The target is a rhodanese domain-containing protein from Pseudomonadota.

Target sequence: MFEEVSSPEAHNILQKSIDVVLIDVRSSMEYEYVGHPVGSIHIPIKEPPGWEILPNFIDNVKSELMKKFPDINDLFSIQILLMCRSGRRSGEAALLLESEGYKNTINIVDGFEGDKDMNGHRSVINGWRFHDLPWEQN

Starting binder sequence: EEAYEYDDDDEDEEDQLEIMETILEVIVRRAEKNGIKSNGASNSSKKGTILKDLKEIFIALKKADYPSAYSQKLRKKASKLLKSL

A model of the two together, with the target as the first chain:
């Protein structure tokens, strides 16, 4: 069962740990246009128009981890923080990675944009961007 | 059949539409900063025409029944237009 943290907790983990990665699983257009955390690795789990889990998602995660940690003895022990818009797709990513043997997956429950407030607006009650954590936009 | 246990199709469609609209809003705002008109006034810009068409598609999608052949066609067209920008 994967753990869940808030975006400020995820940022603290990234600042204090060496064998940790932040993976943004949002669509490419979200990553580019909406913005993304500084230092995040982009590996989309779903893309338009199908919005289905991409068949290469697991292979892409493995490839990026091997690039970042070429001398790692146990790939499956790397701490993986997973982020999407507001926690749903990154929870799916965490479950999928767990089924493949990854032991240290963590879902960022409030995501990049966060939950909607009573007026339907995001980034006003929680989320990476609401907390003004380091992010950039292309 | 899991249709009765999962109402996820409606929530997934709403999420997918919201994501695409958020992307469109950013693109429109950038285009307007650069002098590109997307509200029907632009006659000389291919990007402005694409953005106007996207706005109209999203209005139609909010009114359409899901799932339907019509809504699926509109979603594919919107995705294709967004990728062309």
């Amino acid at each position: 069962m994967f753990e869940e943290v808030s975006s400020p907790e995820a940022h603290n983990i990234l600042q204090k740990s060496i064998d940790v990665v932040l993976i943004d699983v949002r669509s490419s257009m979200e990553y580019e246009y909406v913005g993304h955390p500084v230092g995040s690795i982009h590996i989309p789990i779903k893309e338009p128009p199908g919005w289905e889990i991409l068949p290469n998602f697991i292979d892409n995660v493995k490839s990026e981890l091997m690039k970042k940690f070429p001398d790692i003895n146990d790939l499956f022990s790397i701490q993986i923080l997973l982020m999407c818009r507001s926690g749903r797709r990154s929870g799916e990513a965490a479950l999928l990675l767990e089924s493949e043997g990854y032991k240290n997956t963590i879902n960022i429950v409030d995501g990049f944009e966060g939950d909607k407030d009573m007026n339907g607006h995001r980034s006003v009650i929680n989320g990476w961007r609401f907390h003004d954590l380091p992010w950039e936009q292309n | 059949e899991e249709a009765y246990e999962y109402d996820d199709d409606d929530e997934d469609e709403e999420d997918q539409l919201e994501i695409m609209e958020t992307i469109l809003e950013v693109i429109v705002r950038r285009a307007e900063k650069n002098g590109i008109k997307s509200n029907g006034a632009s006659n000389s810009s291919k990007k402005g025409t694409i953005l106007k068409d996207l706005k109209e598609i999203f209005i139609a999608l909010k009114k359409a029944d899901y799932p339907s052949a019509y809504s699926q066609k509109l979603r594919k067209k919107a995705s294709k237009l967004l990728k062309s920008l």

Every structure and binding outcome described here is a computational prediction, not a measurement.

Computationally, the binder carrying Asp12Glu+Glu18Asp binds unfavorably compared with its parent, the starting sequence. In the binder's N-terminal loop, residue 12 trades a salt bridge with target Arg88 for one with target Lys46, and comes near the like charge of target Glu92. In helix 1, Glu18 pairs with target Arg85, Lys116 and Arg122, whereas the shorter Asp misses Lys116. Either change could account for the loss.

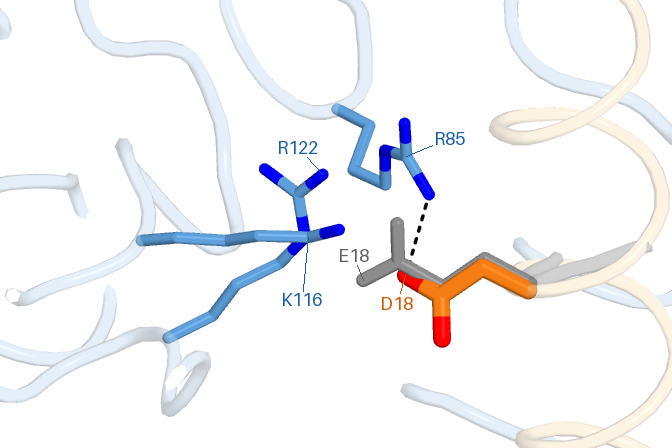
Glu18Asp beside target Arg85, Lys116 and Arg122, with the old side chain in gray, the new one in orange and target residues in blue. Dashes in these pictures mark polar contacts in a single prediction; the text goes by what most predictions agree on, which may be fewer bonds.

For the Glu18Ala+Leu82Tyr variant, predicted affinity falls steeply relative to the parent. The binder can no longer be placed reliably, so only the old contacts are informative. Ala18 has no charge to offer the target's basic cluster, and Tyr82 puts a larger, more polar ring where Leu, in helix 3, meets target Met29.

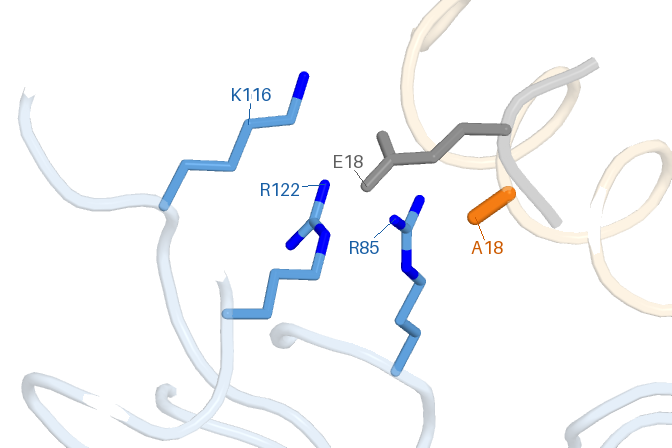
Glu18Ala with target Arg85, Lys116 and Arg122.

In this model, Ile19Gln+Ile27Val appears to leave the binder much worse at binding the target, with no dependable binding mode. Both positions lie in helix 1, where Ile19 nestles among target Glu30, Trp51 and Arg85, and Ile27 rests against target Tyr33. A polar amide plausibly suits the Trp51 surface poorly, although the smaller Val27 may also contribute.

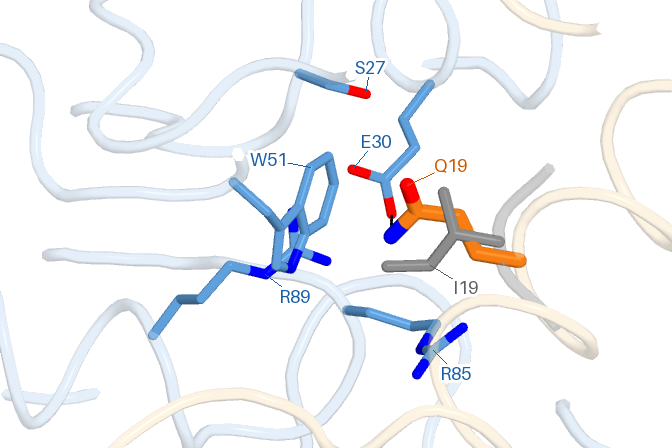
Ile19Gln with target Ser27, Glu30, Trp51, Arg85 and Arg89.

Against the parent, Glu11Asp+Ile27Val likely loses on predicted binding. Asp11, in the loop, keeps the salt bridge with target Arg88 and adds close contact with it, while Val27 still reaches target Tyr33. Elsewhere, binder Ser79 loses touch with target Pro49, but the contacts offer no clear cause. Since Val27 is compatible with a defined complex here, Gln19 is the likelier source of the preceding design's larger loss.

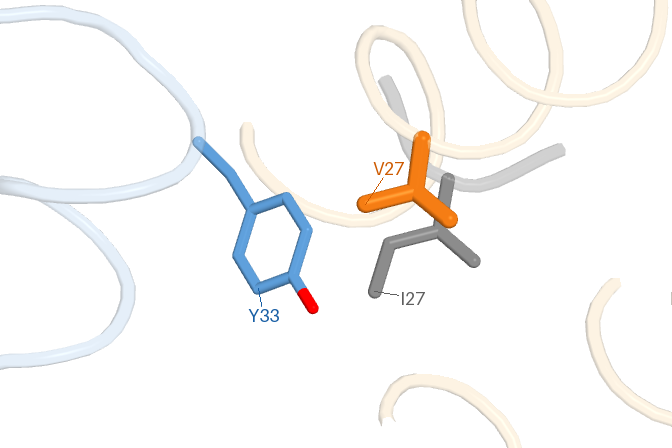
Ile27Val with target Tyr33.

The binder carrying Asp12Gln+Glu18Gly is computed to bind very unfavorably compared with the parent. Its position on the target becomes uncertain. The substitutions remove the carboxylates that pair with target Arg88 and with the target's Arg85, Lys116 and Arg122 cluster, and glycine may also destabilize helix 1.

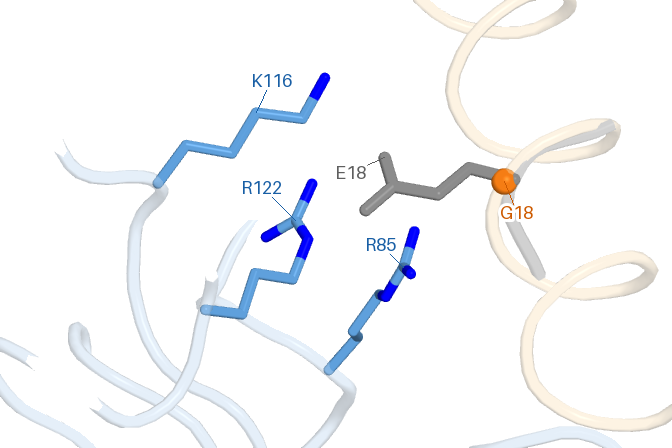
Glu18Gly with target Arg85, Lys116 and Arg122.

For the Gln16Glu+Lys83Thr variant, modelled affinity falls relative to the parent. Residue 16 of helix 1 stays against target Trp51 but now carries a charge, which may be costly beside an aromatic ring. In helix 3, the long Lys83 side chain lies along target Met29, whereas the short, branched Thr meets target Pro48 instead. The two effects cannot be separated.

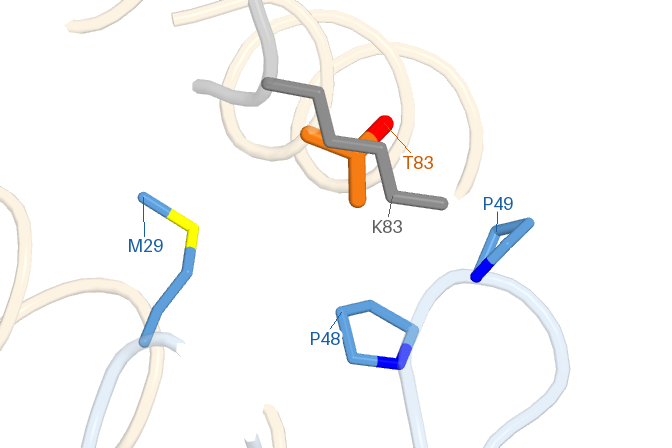
Lys83Thr with target Met29, Pro48 and Pro49.

In this model, Asp12Pro+Ser79Tyr appears to leave the binder no better or worse at binding. Pro12 touches target Arg88 but cannot form a salt bridge. In helix 3, Tyr79 keeps Ser79's contact with target Pro48 and exchanges target Pro49 for Met29. Binder Tyr4 also gains contact with target Leu95, while binder Asp9 meets target Glu52 and forms a backbone hydrogen bond with target Lys46. Gains and losses may cancel, and the starting sequence remains the parent.

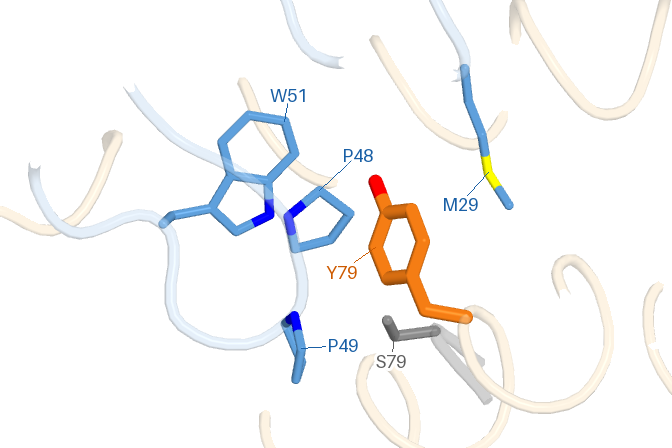
Ser79Tyr with target Met29, Pro48, Pro49 and Trp51.

Against the parent, Glu18Gln+Lys83Arg likely loses heavily on predicted binding, and no well-defined complex emerges. Arg83 retains the charge and long side chain of the Lys that contacts target Met29. Gln18 retains the size of Glu but not its charge. The more probable cause is therefore the loss of salt bridges to the target's basic cluster.

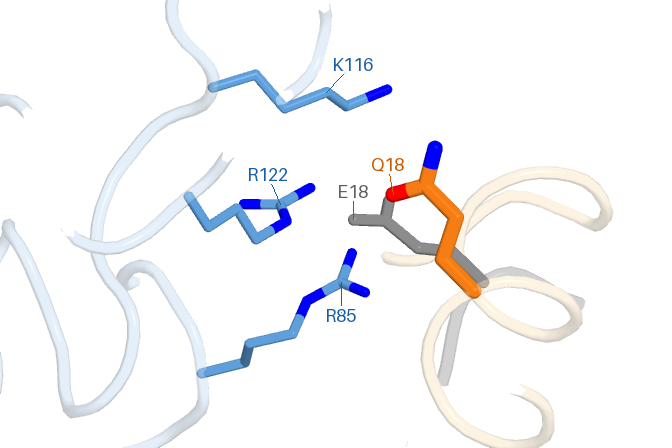
Glu18Gln with target Arg85, Lys116 and Arg122.

Computationally, the binder carrying Ile23Val+Ser79Ala binds favorably compared with the parent. In helix 1, Val23 keeps Ile23's contacts with target Met29 and Tyr33 but gives up target Glu30. Ala79, like Ser, sits against target Pro48 and Pro49. No added contact explains the gain, although alanine favors helices and may suit the nonpolar proline rings better than a hydroxyl does. Both substitutions are carried forward in the new parent.

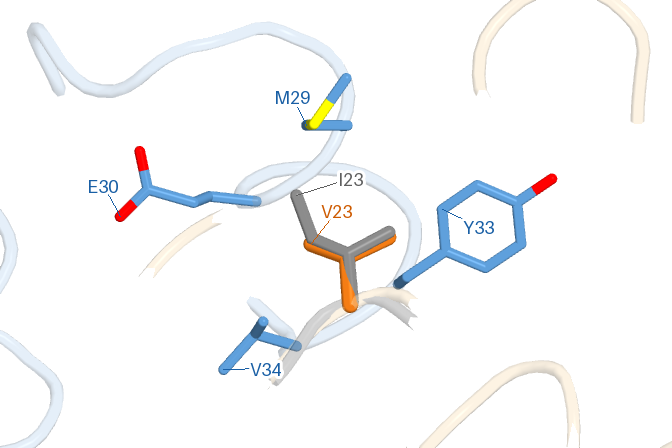
Ile23Val with target Met29, Glu30, Tyr33 and Val34.

For the Asp8Arg+Glu18Asp variant, predicted affinity falls relative to this parent. Loop residue 8 only grazes target Arg88 in either form. Asp18 now keeps the salt bridges with target Arg85, Lys116 and Arg122 and lies closely against Arg85, while binder Asp15 gains a salt bridge with target Arg122. These contacts do not explain the decline. Arg8 may be unwelcome near a basic surface, or the shorter Asp may pair with poorer geometry.

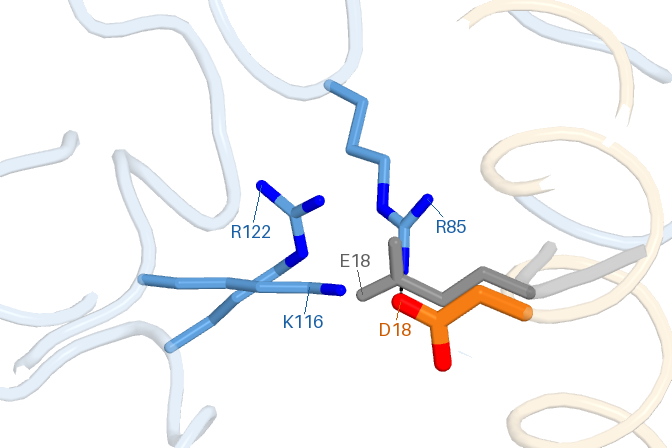
Glu18Asp with target Arg85, Lys116 and Arg122.

In this model, Tyr4Asn+Ile27Thr appears to leave the binder far worse at binding, without a trustworthy placement. In the parent, Tyr4 of the loop lies against target Phe2 and Gly91, and Ile27 against target Tyr33. Each substitution replaces a largely nonpolar contact with a smaller, polar side chain, so either could be responsible.

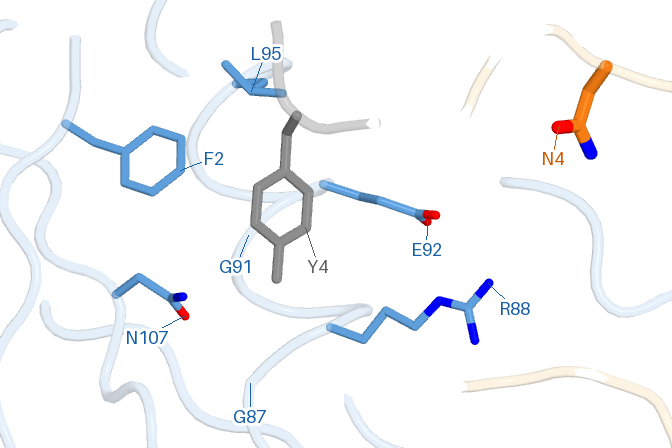
Tyr4Asn, with the variant laid onto the earlier design's pose, among target Phe2, Gly87, Arg88, Gly91, Glu92, Leu95 and Asn107.

Against the parent, Tyr6Gln+Asp12Asn likely loses on computed binding. Both loop positions loosen their hold on target Arg88: Gln6 has no persistent target contact, and neutral Asn12 merely brushes the arginine. Binder Asp15 also lies less closely against target Arg85. A new salt bridge from binder Asp7 to target Arg88 and a contact between binder Arg30 and target Tyr33 apparently do not compensate.

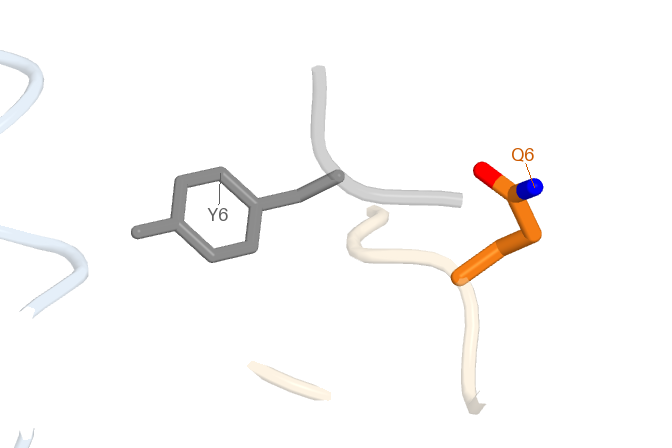
Tyr6Gln, with the old binder laid onto the new pose and no target residue close enough to be drawn.

The binder carrying Tyr6Glu+Ile27Met is computed to bind comparably to the parent. Glu6 gives up the tyrosine's contact with target Arg88, while Met27 preserves a nonpolar contact with target Tyr33. This suggests that the Tyr6 ring is dispensable and that position 27 accepts another hydrophobic shape, unless the two effects offset each other. Neither substitution is retained.

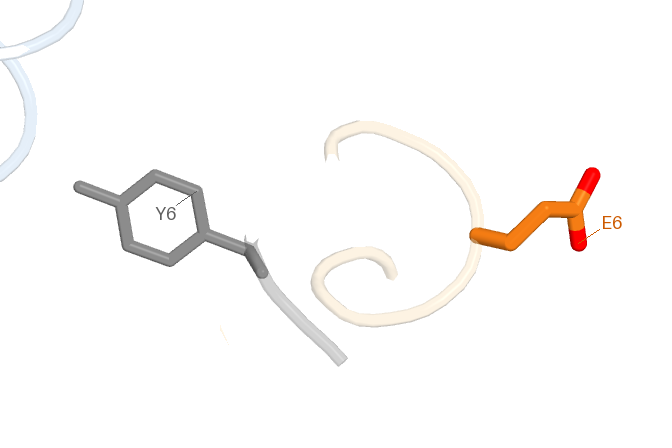
Tyr6Glu, with the old binder laid onto the new pose and no target residue near enough to be shown.

For the Glu18Lys+Leu82Lys variant, predicted affinity drops sharply relative to the parent, and the binding mode is unresolved. Lys18 puts a positive charge where Glu faces target Arg85, Lys116 and Arg122, presumably turning attraction into repulsion. Lys82 introduces a charge where Leu makes a hydrophobic contact with target Met29.

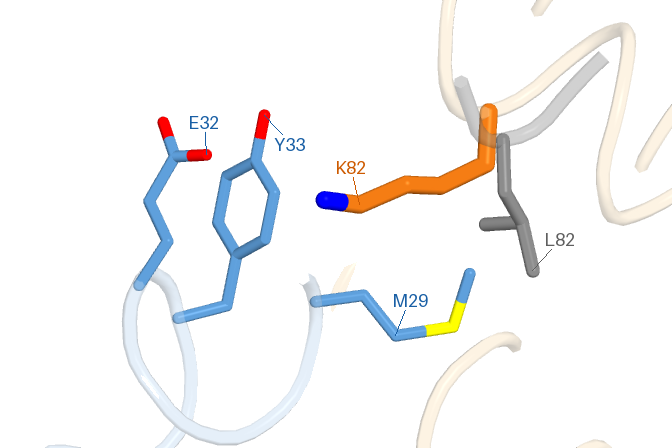
Leu82Lys, with the variant laid onto the earlier design's pose, beside target Met29, Glu32 and Tyr33.

In this model, Ile19Phe+Arg30His appears to leave the binder much worse at binding, again without a reliable placement. Phe19 is hydrophobic but may be too bulky for the space between target Glu30, Trp51 and Arg85. Further along helix 1, the shorter His30 may be unable to make Arg30's hydrogen bond to the backbone of target Asn138. Together with the Gln19 design, this hints that both shape and polarity matter at position 19.

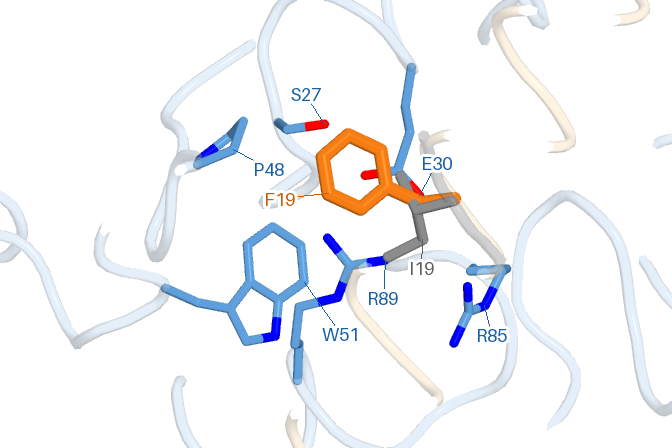
Ile19Phe with target Ser27, Glu30, Pro48, Trp51, Arg85 and Arg89.

Against the parent, Ile27Val+Phe58Tyr likely wins on predicted binding by a wide margin. Val27 stays against target Tyr33, and residue 58, in helix 2, has no lasting target contact as either Phe or Tyr. The binder shifts on the target, bringing its Met20 onto target Met29 and its Val23 onto target Glu30. Binder Asp12 loses its salt bridge with target Arg88, Ala79 leaves target Pro49, and Lys83 loses a hydrogen bond to the backbone of target Pro48. The gain may reflect better seating of helix 1, perhaps influenced indirectly by Tyr58. Neither substitution can be credited alone, particularly as Val27 also appears in two unfavorable designs made from the earlier parent. Both are carried forward.

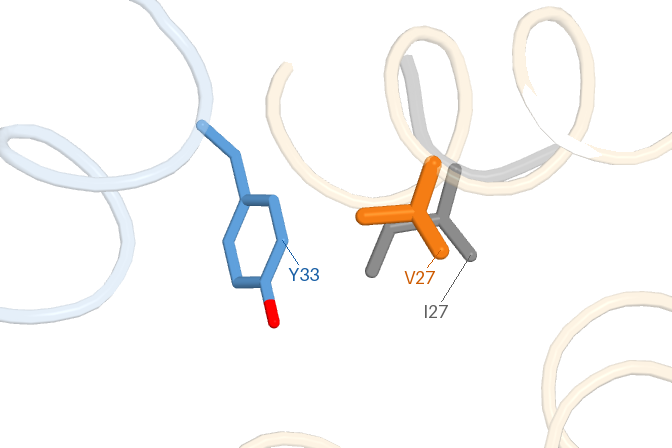
Ile27Val beside target Tyr33.

The best design overall carries Ile23Val+Ile27Val+Phe58Tyr+Ser79Ala. Its interface is modelled with confidence, and it is predicted to bind far better than the starting binder.

Final binder sequence: EEAYEYDDDDEDEEDQLEIMETVLEVVVRRAEKNGIKSNGASNSSKKGTILKDLKEIYIALKKADYPSAYSQKLRKKAAKLLKSL

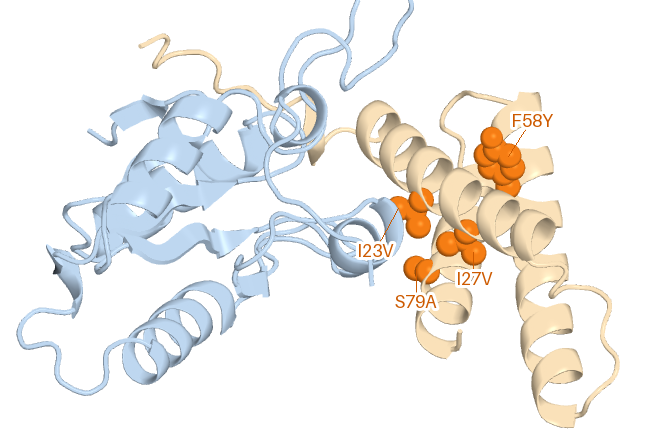
The whole final complex, with the target in pale blue, the binder in pale orange and the side chains that differ from the start as orange spheres.

For this target, the predictions favor a helix that presents acidic residues next to a hydrophobic stripe, although paired substitutions make each positional preference an inference. Binder Glu18 engages target Arg85, Lys116 and Arg122, supported by binder Asp15 at Arg85. Designs with Asp18 fare worse, and those with a neutral or positive residue there fare far worse. The stripe calls for moderately sized nonpolar side chains: Ile19 against target Glu30, Trp51 and Arg85, Met20 against target Met29, and Val23, Val26 and Val27 around target Tyr33. Neutral Gln16 borders target Trp51. In helix 3, the favored arrangement places Lys76 against target Pro49, a small Ala79 against target Pro48, and Leu82 against target Met29 and Tyr33. The loop's salt bridges with target Arg88 seem less important, since the best design does without them. The predictions disfavor removing or reversing the charge at position 18, and they caution against polar or bulky residues at 19 and 82 and against polar replacements at 4 and 27.